# Fitting a minibinder to the protease Prp

How can a small protein grip a surface where greasy side chains lie among polar ones? Covering the first kind sheds water favorably, while burying the second is costly unless they find new hydrogen-bond partners. A site formed from a helix, strands and loops of Prp, a ribosomal processing cysteine protease from Bacillaceae, poses this problem.

Target sequence: MKNKKYQLGLIYIITTIMFMSGCNNENFNGQIEKGDTTINIEDYNSNDGVTALFIKNSNDFIYRVIVNGETNYSEYGTDILASAISVLTINTVNSLNELTDNELSFNHEPINGLPSIEIEMNNFGSEVDKEKSIVLIKSLKLGLKQIEQEYGDEYFKVMEISDNK

Starting binder, 74 residues: QEEVKFSPPNLTILASSAKYIAKAKGDDELAASLAEKFKAALESGDEKVPREDLNLLREKVGPKDFFAQFLLNQ

Computed backbone of the complex, before any changes:
């Protein structure tokens, strides 16, 4: 498990002077500043398709992602779209959970009876975990925007908004 | 394979899907039972689900629930 972090306590006892050099972490703050926490994806659903909403704080940090909706049934294209959205979104959620030590919240309750995946980052475990999260979220956004470009925004829309009030 | 391992995020998707079906289909008792089984697997940390339960959920999941469909067709 993560016992190396608690073994730092043992190293800390032996190297008290190195604990003072922990000031090197002054540029990293695991806390994530959040503005308007009441943002509701329902205010951004502008079609009958799927919306992927990326929410960033005042530091341009995307800390919350919601993918909600349904592909409007057309005979053969929407299954391919739904599959692409599913693999990218689910892989990203699992990657954040498995590859980072962040504090994460998952909420997959349907919104208006429609499938939903929501993930929110509450606190970063380390500077490395923060950088991993940035890359994983950017990768998801890149892939979803490519899907949006392929199908047009009638069936799938990618939105990014700031949580500024 | 008699049992299938799912990550906690994936178990949450399956449980949420089963719970929705139970409510939306007029208190479907089988779907409610499946939701409780997936929730129990999540809470116990066992992360394993009988394939029979996955097959039962697969028969109930509609085409609109594409996240659950993705997990159930692996």
């Amino acid at each position: 498990m993560k016992n190396k972090k608690y073994q730092l306590g043992l190293i800390y006892i032996i190297t008290t002077i190195m604990f003072m050099s922990g000031c090197n972490n002054e540029n990293f703050n695991g806390q994530i500043e959040k503005g308007d926490t009441t943002i509701n994806i329902e205010d951004y659903n502008s079609n009958d398709g799927v919306t992927a909403l990326f929410i960033k704080n005042s530091n341009d940090f995307i800390y919350r992602v919601i993918v909600n909706g349904e592909t409007n049934y057309s005979e053969y294209g929407t299954d391919i779209l739904a599959s692409a959205i599913s693999v990218l979104t689910i892989n990203t959620v699992n990657s954040l959970n498995e590859l980072t030590d962040n504090e994460l919240s998952f909420n997959h309750e349907p919104i208006n009876g429609l499938p939903s995946i929501e993930i929110e980052m509450n606190n970063f475990g380390s500077e490395v975990d923060k950088e991993k999260s940035i890359v994983l979220i950017k990768s998801l956004k890149l892939g979803l925007k490519q899907i949006e470009q392929e199908y047009g925004d009638e069936y799938f829309k990618v939105m990014e908004i700031s949580d500024n009030k | 394979q008699e049992e299938v391992k799912f990550s906690p995020p994936n178990l949450t998707i399956l449980a949420s899907s089963a719970k929705y079906i139970a409510k939306a289909k007029g208190d479907d008792e089988l779907a409610a039972s499946l939701a409780e089984k997936f929730k129990a697997a999540l809470e116990s940390g066992d992360e394993k689900v009988p394939r029979e339960d996955l097959n039962l959920l697969r028969e109930k999941v509609g085409p609109k629930d594409f996240f659950a469909q993705f997990l159930l067709n692996q």

The binder meets the site mainly through helices 1 and 4. Each mutant is compared with the parent, the best design so far. All structures and effects on binding are computed, not measured.

## Phe67→Ile

What does isoleucine do in place of this helix 4 ring? Predicted binding is greatly reduced. Phe67 reaches the target's Val67, Ser86, Thr89, Ile90, Pro115, Ser116 and Ile117. Isoleucine keeps only Ile90 and Ile117, adds His108, and the binder shifts. Hydrophobicity alone seems insufficient to fill this pocket.

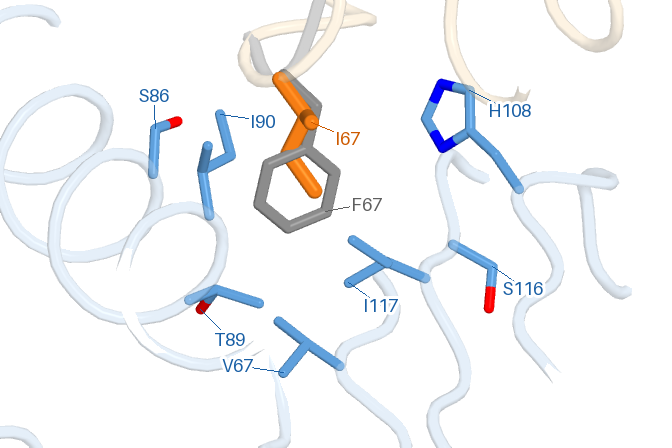
Phe67→Ile near target Ser86, Ile90 and Ile117, with the old side chain gray, the new one orange and target residues blue. Throughout, dashed lines are the polar contacts of just the one model drawn; the description keeps to bonds found in a majority of the models.

## Asp65→Asn

How does neutralizing this binder loop residue play out? It reduces predicted binding. Asparagine lies closer against target Pro115, but the binder moves: its Phe66 and Phe67 lose that proline, and its Lys64 loses a salt bridge to target Glu70. These losses may outweigh the new contacts.

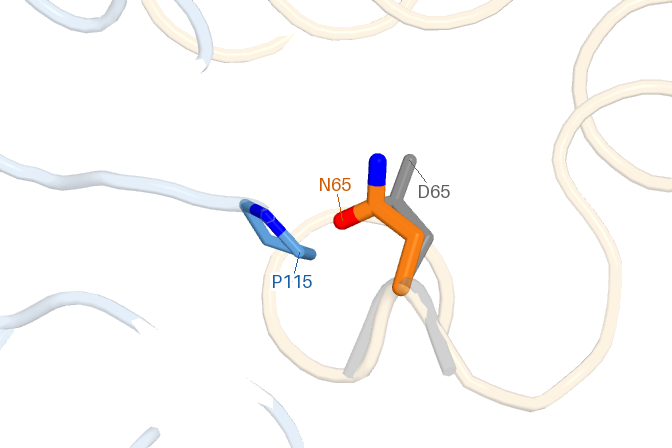
Asp65→Asn beside target Pro115.

## Ser7→Leu/Leu71→Glu

What if a loop serine turns greasy and a helix 4 leucine turns acidic? Predicted binding is sharply reduced, and no reliable complex emerges. In the parent, Ser7 hydrogen-bonds to target Asn94 and Leu71 covers target Ile90. Each replacement is chemically ill suited to that partner, so either could be responsible.

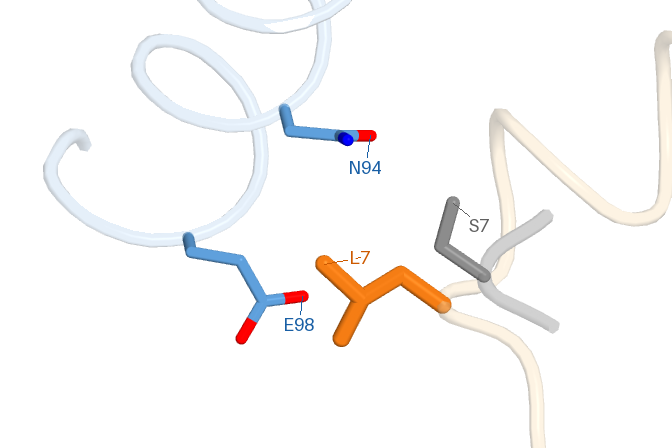
Ser7→Leu with target Asn94 and Glu98.

## Pro9→Tyr/Tyr20→Ser

What happens when helix 1 gains one tyrosine and gives up another? The mutant has reduced predicted binding. Tyr9 keeps proline's contacts with target Val93, Asn97 and Phe106. Ser20 only grazes target Pro110, whereas Tyr20 covers both Pro110 and Gly113. Uncovering that loop is a plausible cost, though the mutations are not tested separately.

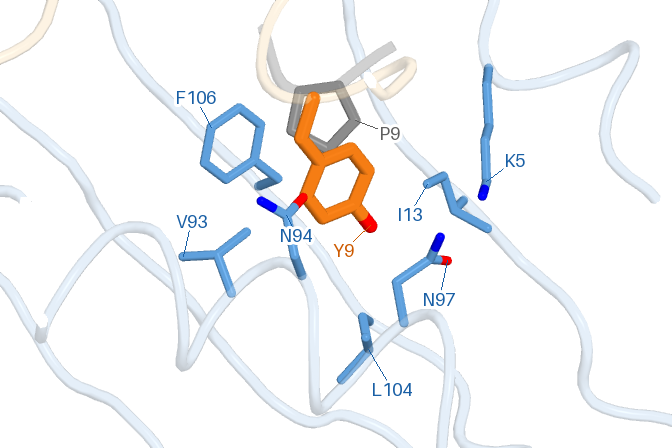
Pro9→Tyr among target Val93, Asn97 and Phe106.

## Thr12→Phe/Lys19→Asn

How does helix 1 fare with an added ring and one less charge? Predicted binding is improved, and this mutant becomes the parent. Thr12 touches target His108, while Phe12 reaches target Leu10, Ile11, Tyr12, Phe106 and Asn107. Position 19 trades a salt bridge with target Glu109 for contact with Leu10, and binder Ser17 gains a hydrogen bond to His108. Extra nonpolar burial may help, but neither mutation can be credited alone.

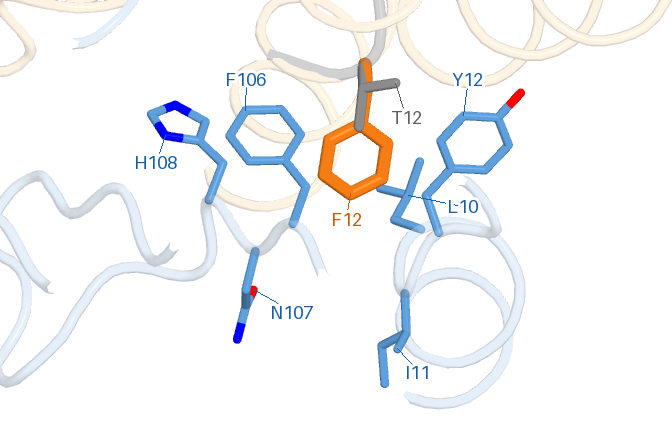
Thr12→Phe near target Leu10, Tyr12 and Phe106, with the old binder laid onto the new pose.

## Phe70→Leu

What is the effect of leucine at this helix 4 position? Binding is predicted to be reduced. Leucine retains target Ser86 and Val87 but loses Ile90, as does neighboring binder Leu71. The larger ring probably covers this face of the target helix more completely.

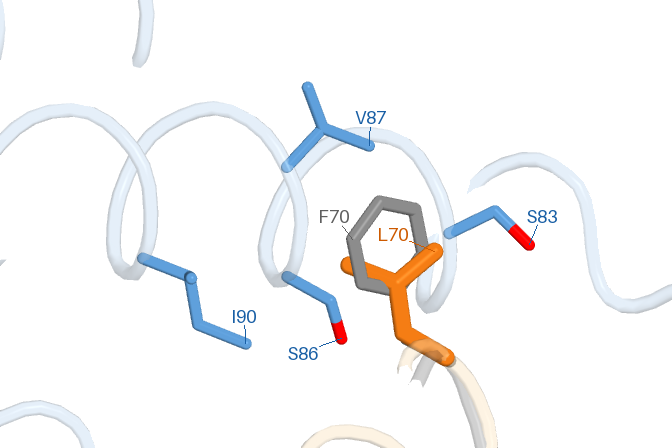
Phe70→Leu against target Ser86, Val87 and Ile90.

## Gln1→Glu/Asn19→Lys

What follows from an acidic first residue and lysine's return to helix 1? Predicted binding is greatly reduced, with no dependable placement of the binder. In the parent, Gln1 has no steady partner and Asn19 touches target Leu10. A charge may be unwelcome beside that leucine, but the starting design accommodates Lys19, and Glu1 could also contribute.

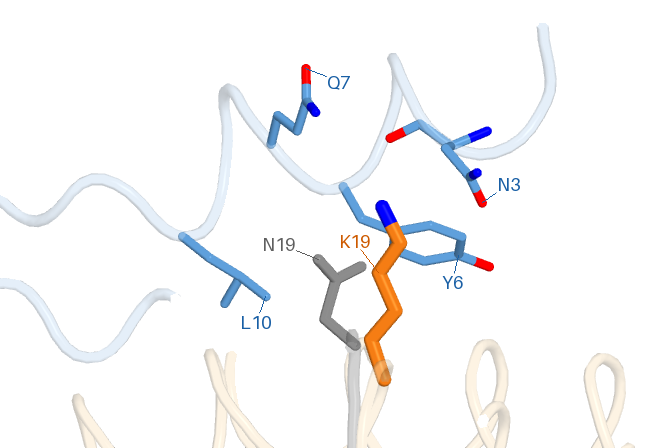
Asn19→Lys near target Tyr6 and Leu10, with the mutant laid onto the parent's pose.

## Tyr20→Arg/Phe70→Gln

What comes of making an aromatic residue polar in each of helices 1 and 4? The pair strongly reduces predicted binding. Arg20 keeps target Pro110 and hydrogen-bonds to the backbone of target His108. Gln70 keeps the ring's neighbors and hydrogen-bonds to target Ser86, but binder Phe66 loses its backbone hydrogen bond to that serine. The new bonds apparently fail to repay this loss and the missing aromatic surface.

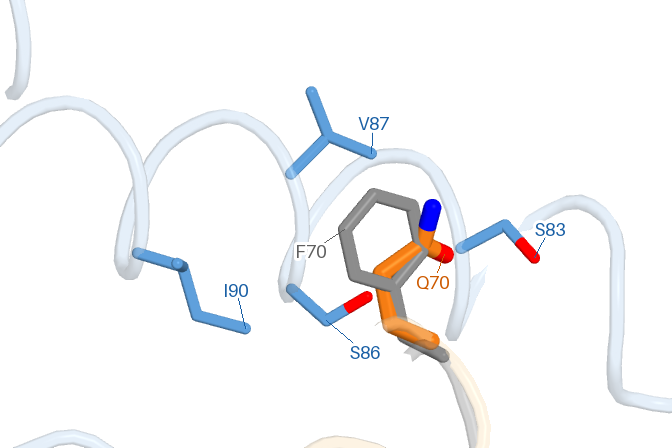
Phe70→Gln with target Ser86, Val87 and Ile90.

## Asn10→Lys

How does lysine behave early in helix 1? Predicted binding is severely reduced, and the binder finds no convincing position. Asn10 hydrogen-bonds to target Asn94. A long, charged side chain probably cannot reproduce that close pairing of amides.

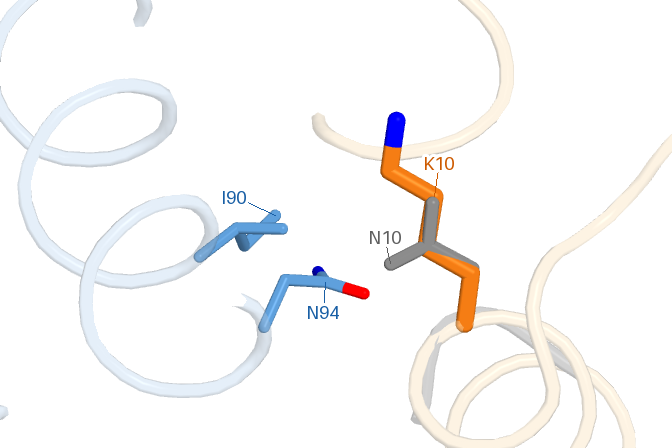
Asn10→Lys near target Ile90 and Asn94, with the mutant laid onto the parent's pose.

## Asn19→Ile/Glu36→Phe

What do new hydrophobic residues in helices 1 and 2 do? Predicted binding is essentially unchanged, and the parent stays. Ile19 gives up target Leu10 and just brushes target Tyr12, while position 36 has no steady contact before or after. The binder shifts, gaining contacts through Pro9 and Phe12 but losing Ser17's hydrogen bond, perhaps an even trade.

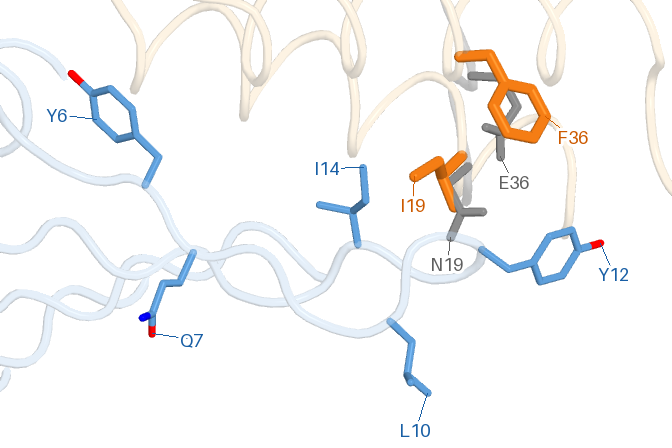
Asn19→Ile/Glu36→Phe, with target Leu10 and Tyr12.

## Phe12→Val

What does a smaller side chain do at this helix 1 position? It improves predicted binding, giving a new parent. Valine keeps target Phe106 and adds target Ile13, relinquishing the ring's other partners. Elsewhere, binder Asp65 gains a hydrogen bond to target His108, and binder Phe67 gains target Ile85 while losing Pro115. A compact residue may let the rest of the interface settle better.

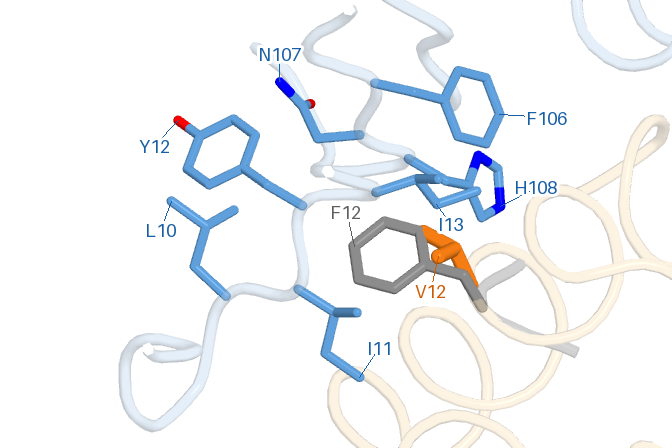
Phe12→Val near target Ile13 and Phe106.

## Ser16→Asn

What if this helix 1 serine becomes an amide? Predicted binding is greatly reduced. Asn16 still touches target His108, but binder Ser17 and Asp65 both lose their hydrogen bonds to it. The extra bulk may disturb the polar arrangement around the histidine.

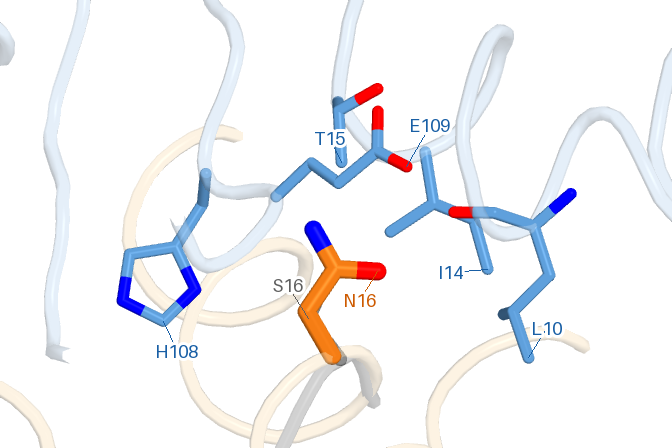
Ser16→Asn beside target His108 and Glu109.

## Lys64→Val

What does valine do in the binder loop before helix 4? Predicted binding stays about the same, so the mutation is not kept. Lys64 touches target Glu70, though without a salt bridge in this parent. Valine keeps that contact and adds target Pro115, while binder Ser17 loses its hydrogen bond. The positive charge appears dispensable.

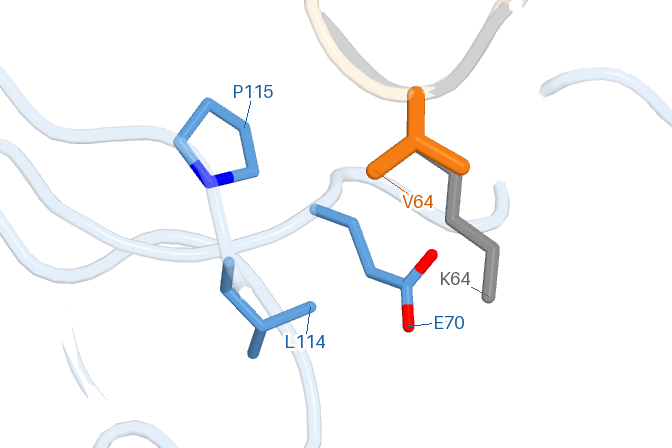
Lys64→Val with target Glu70 and Pro115.

## Phe67→Ser

How does a small polar residue fare here in helix 4? The result is greatly reduced predicted binding. Serine only skims target Ser86, Ile90, His108 and Ile117, all closely contacted by the ring. The binder shifts, and its Phe66 loses target Val50 and the backbone bond to Ser86. As with isoleucine, the pocket is probably underfilled.

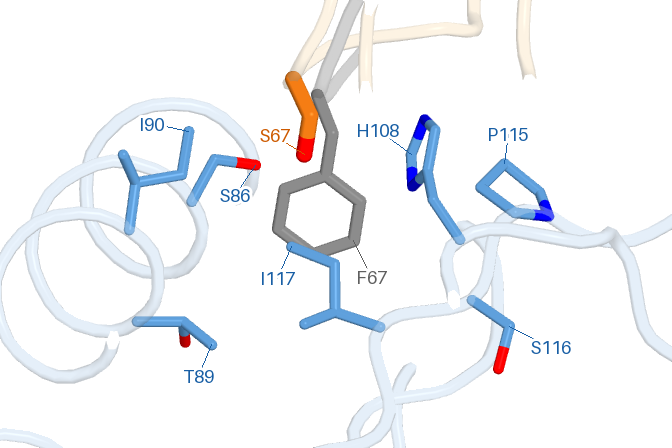
Phe67→Ser among target Ser86, Ile90, His108 and Ile117.

## Ser17→His/Phe66→Leu

What happens with histidine in helix 1 and leucine in helix 4? Predicted binding is drastically reduced, leaving no trustworthy model of the complex. In the parent, Ser17 hydrogen-bonds to target His108, and Phe66 sits against target Val50, Ala82 and Pro115. Crowding at the first position, a gap at the second, or both could be the cause.

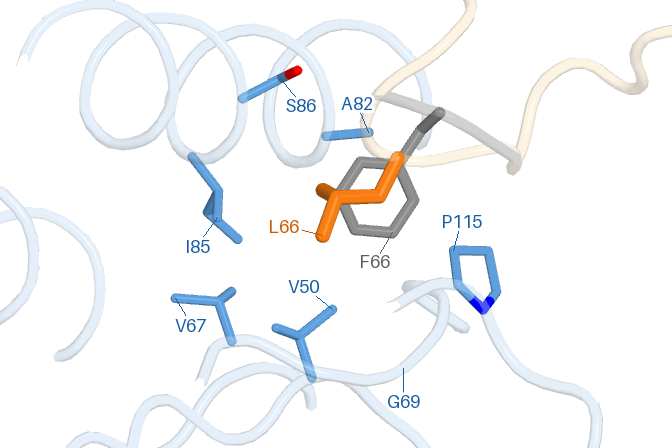
Phe66→Leu near target Val50, Ala82 and Pro115.

## Phe66→Met

How does flexible methionine compare with this helix 4 ring? Predicted binding is reduced. Methionine keeps target Val50, Ala82 and the backbone bond to Ser86, exchanging Pro115 for Ile85. Farther away, binder Pro9 and Val12 lose target Phe106. The rigid ring may seat the whole binder better.

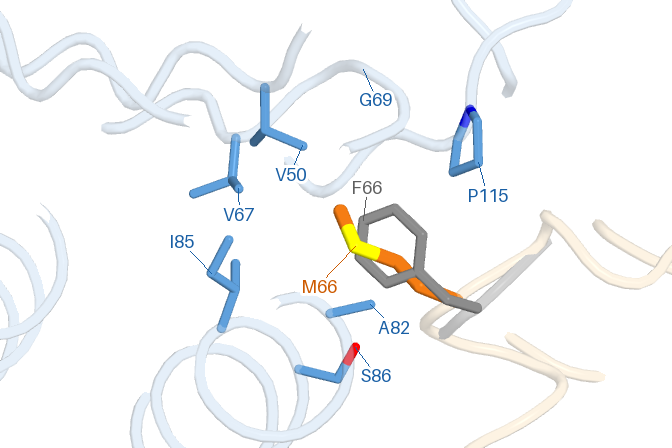
Phe66→Met among target Val50, Ala82, Ile85 and Pro115.

## What does this target want from a binder?

The best design carries Thr12→Val/Lys19→Asn. Its predicted binding is improved over the start, and its interface is modelled with confidence.

Final sequence: QEEVKFSPPNLVILASSANYIAKAKGDDELAASLAEKFKAALESGDEKVPREDLNLLREKVGPKDFFAQFLLNQ

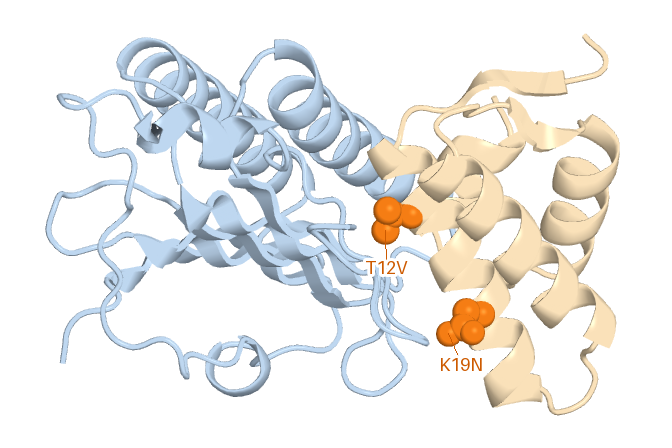
The whole final complex, with the target pale blue, the binder pale orange and the side chains that differ from the start as orange spheres.

The predictions favor three phenylalanines on binder helix 4: Phe67 in the pocket by target Ile90 and Ile117, Phe66 against target Val50 and Pro115, and Phe70 over target Val87 and Ile90. Smaller or more flexible replacements fare worse, especially at 67.

On helix 1, they favor compact valine over phenylalanine at position 12, Asn10 paired with target Asn94, and small Ser16 beside target His108. Binder Asp65 is preferred to asparagine. Binder Ser7, Ser17, Tyr20 and Leu71 look worth keeping, although each is changed only alongside another mutation. Binder positions 19, 36 and 64 show some tolerance.

The predictions argue against shrinking the helix 4 rings, enlarging the short polar residues at 10 and 16, and assuming that extra contacts or hydrogen bonds make a better design.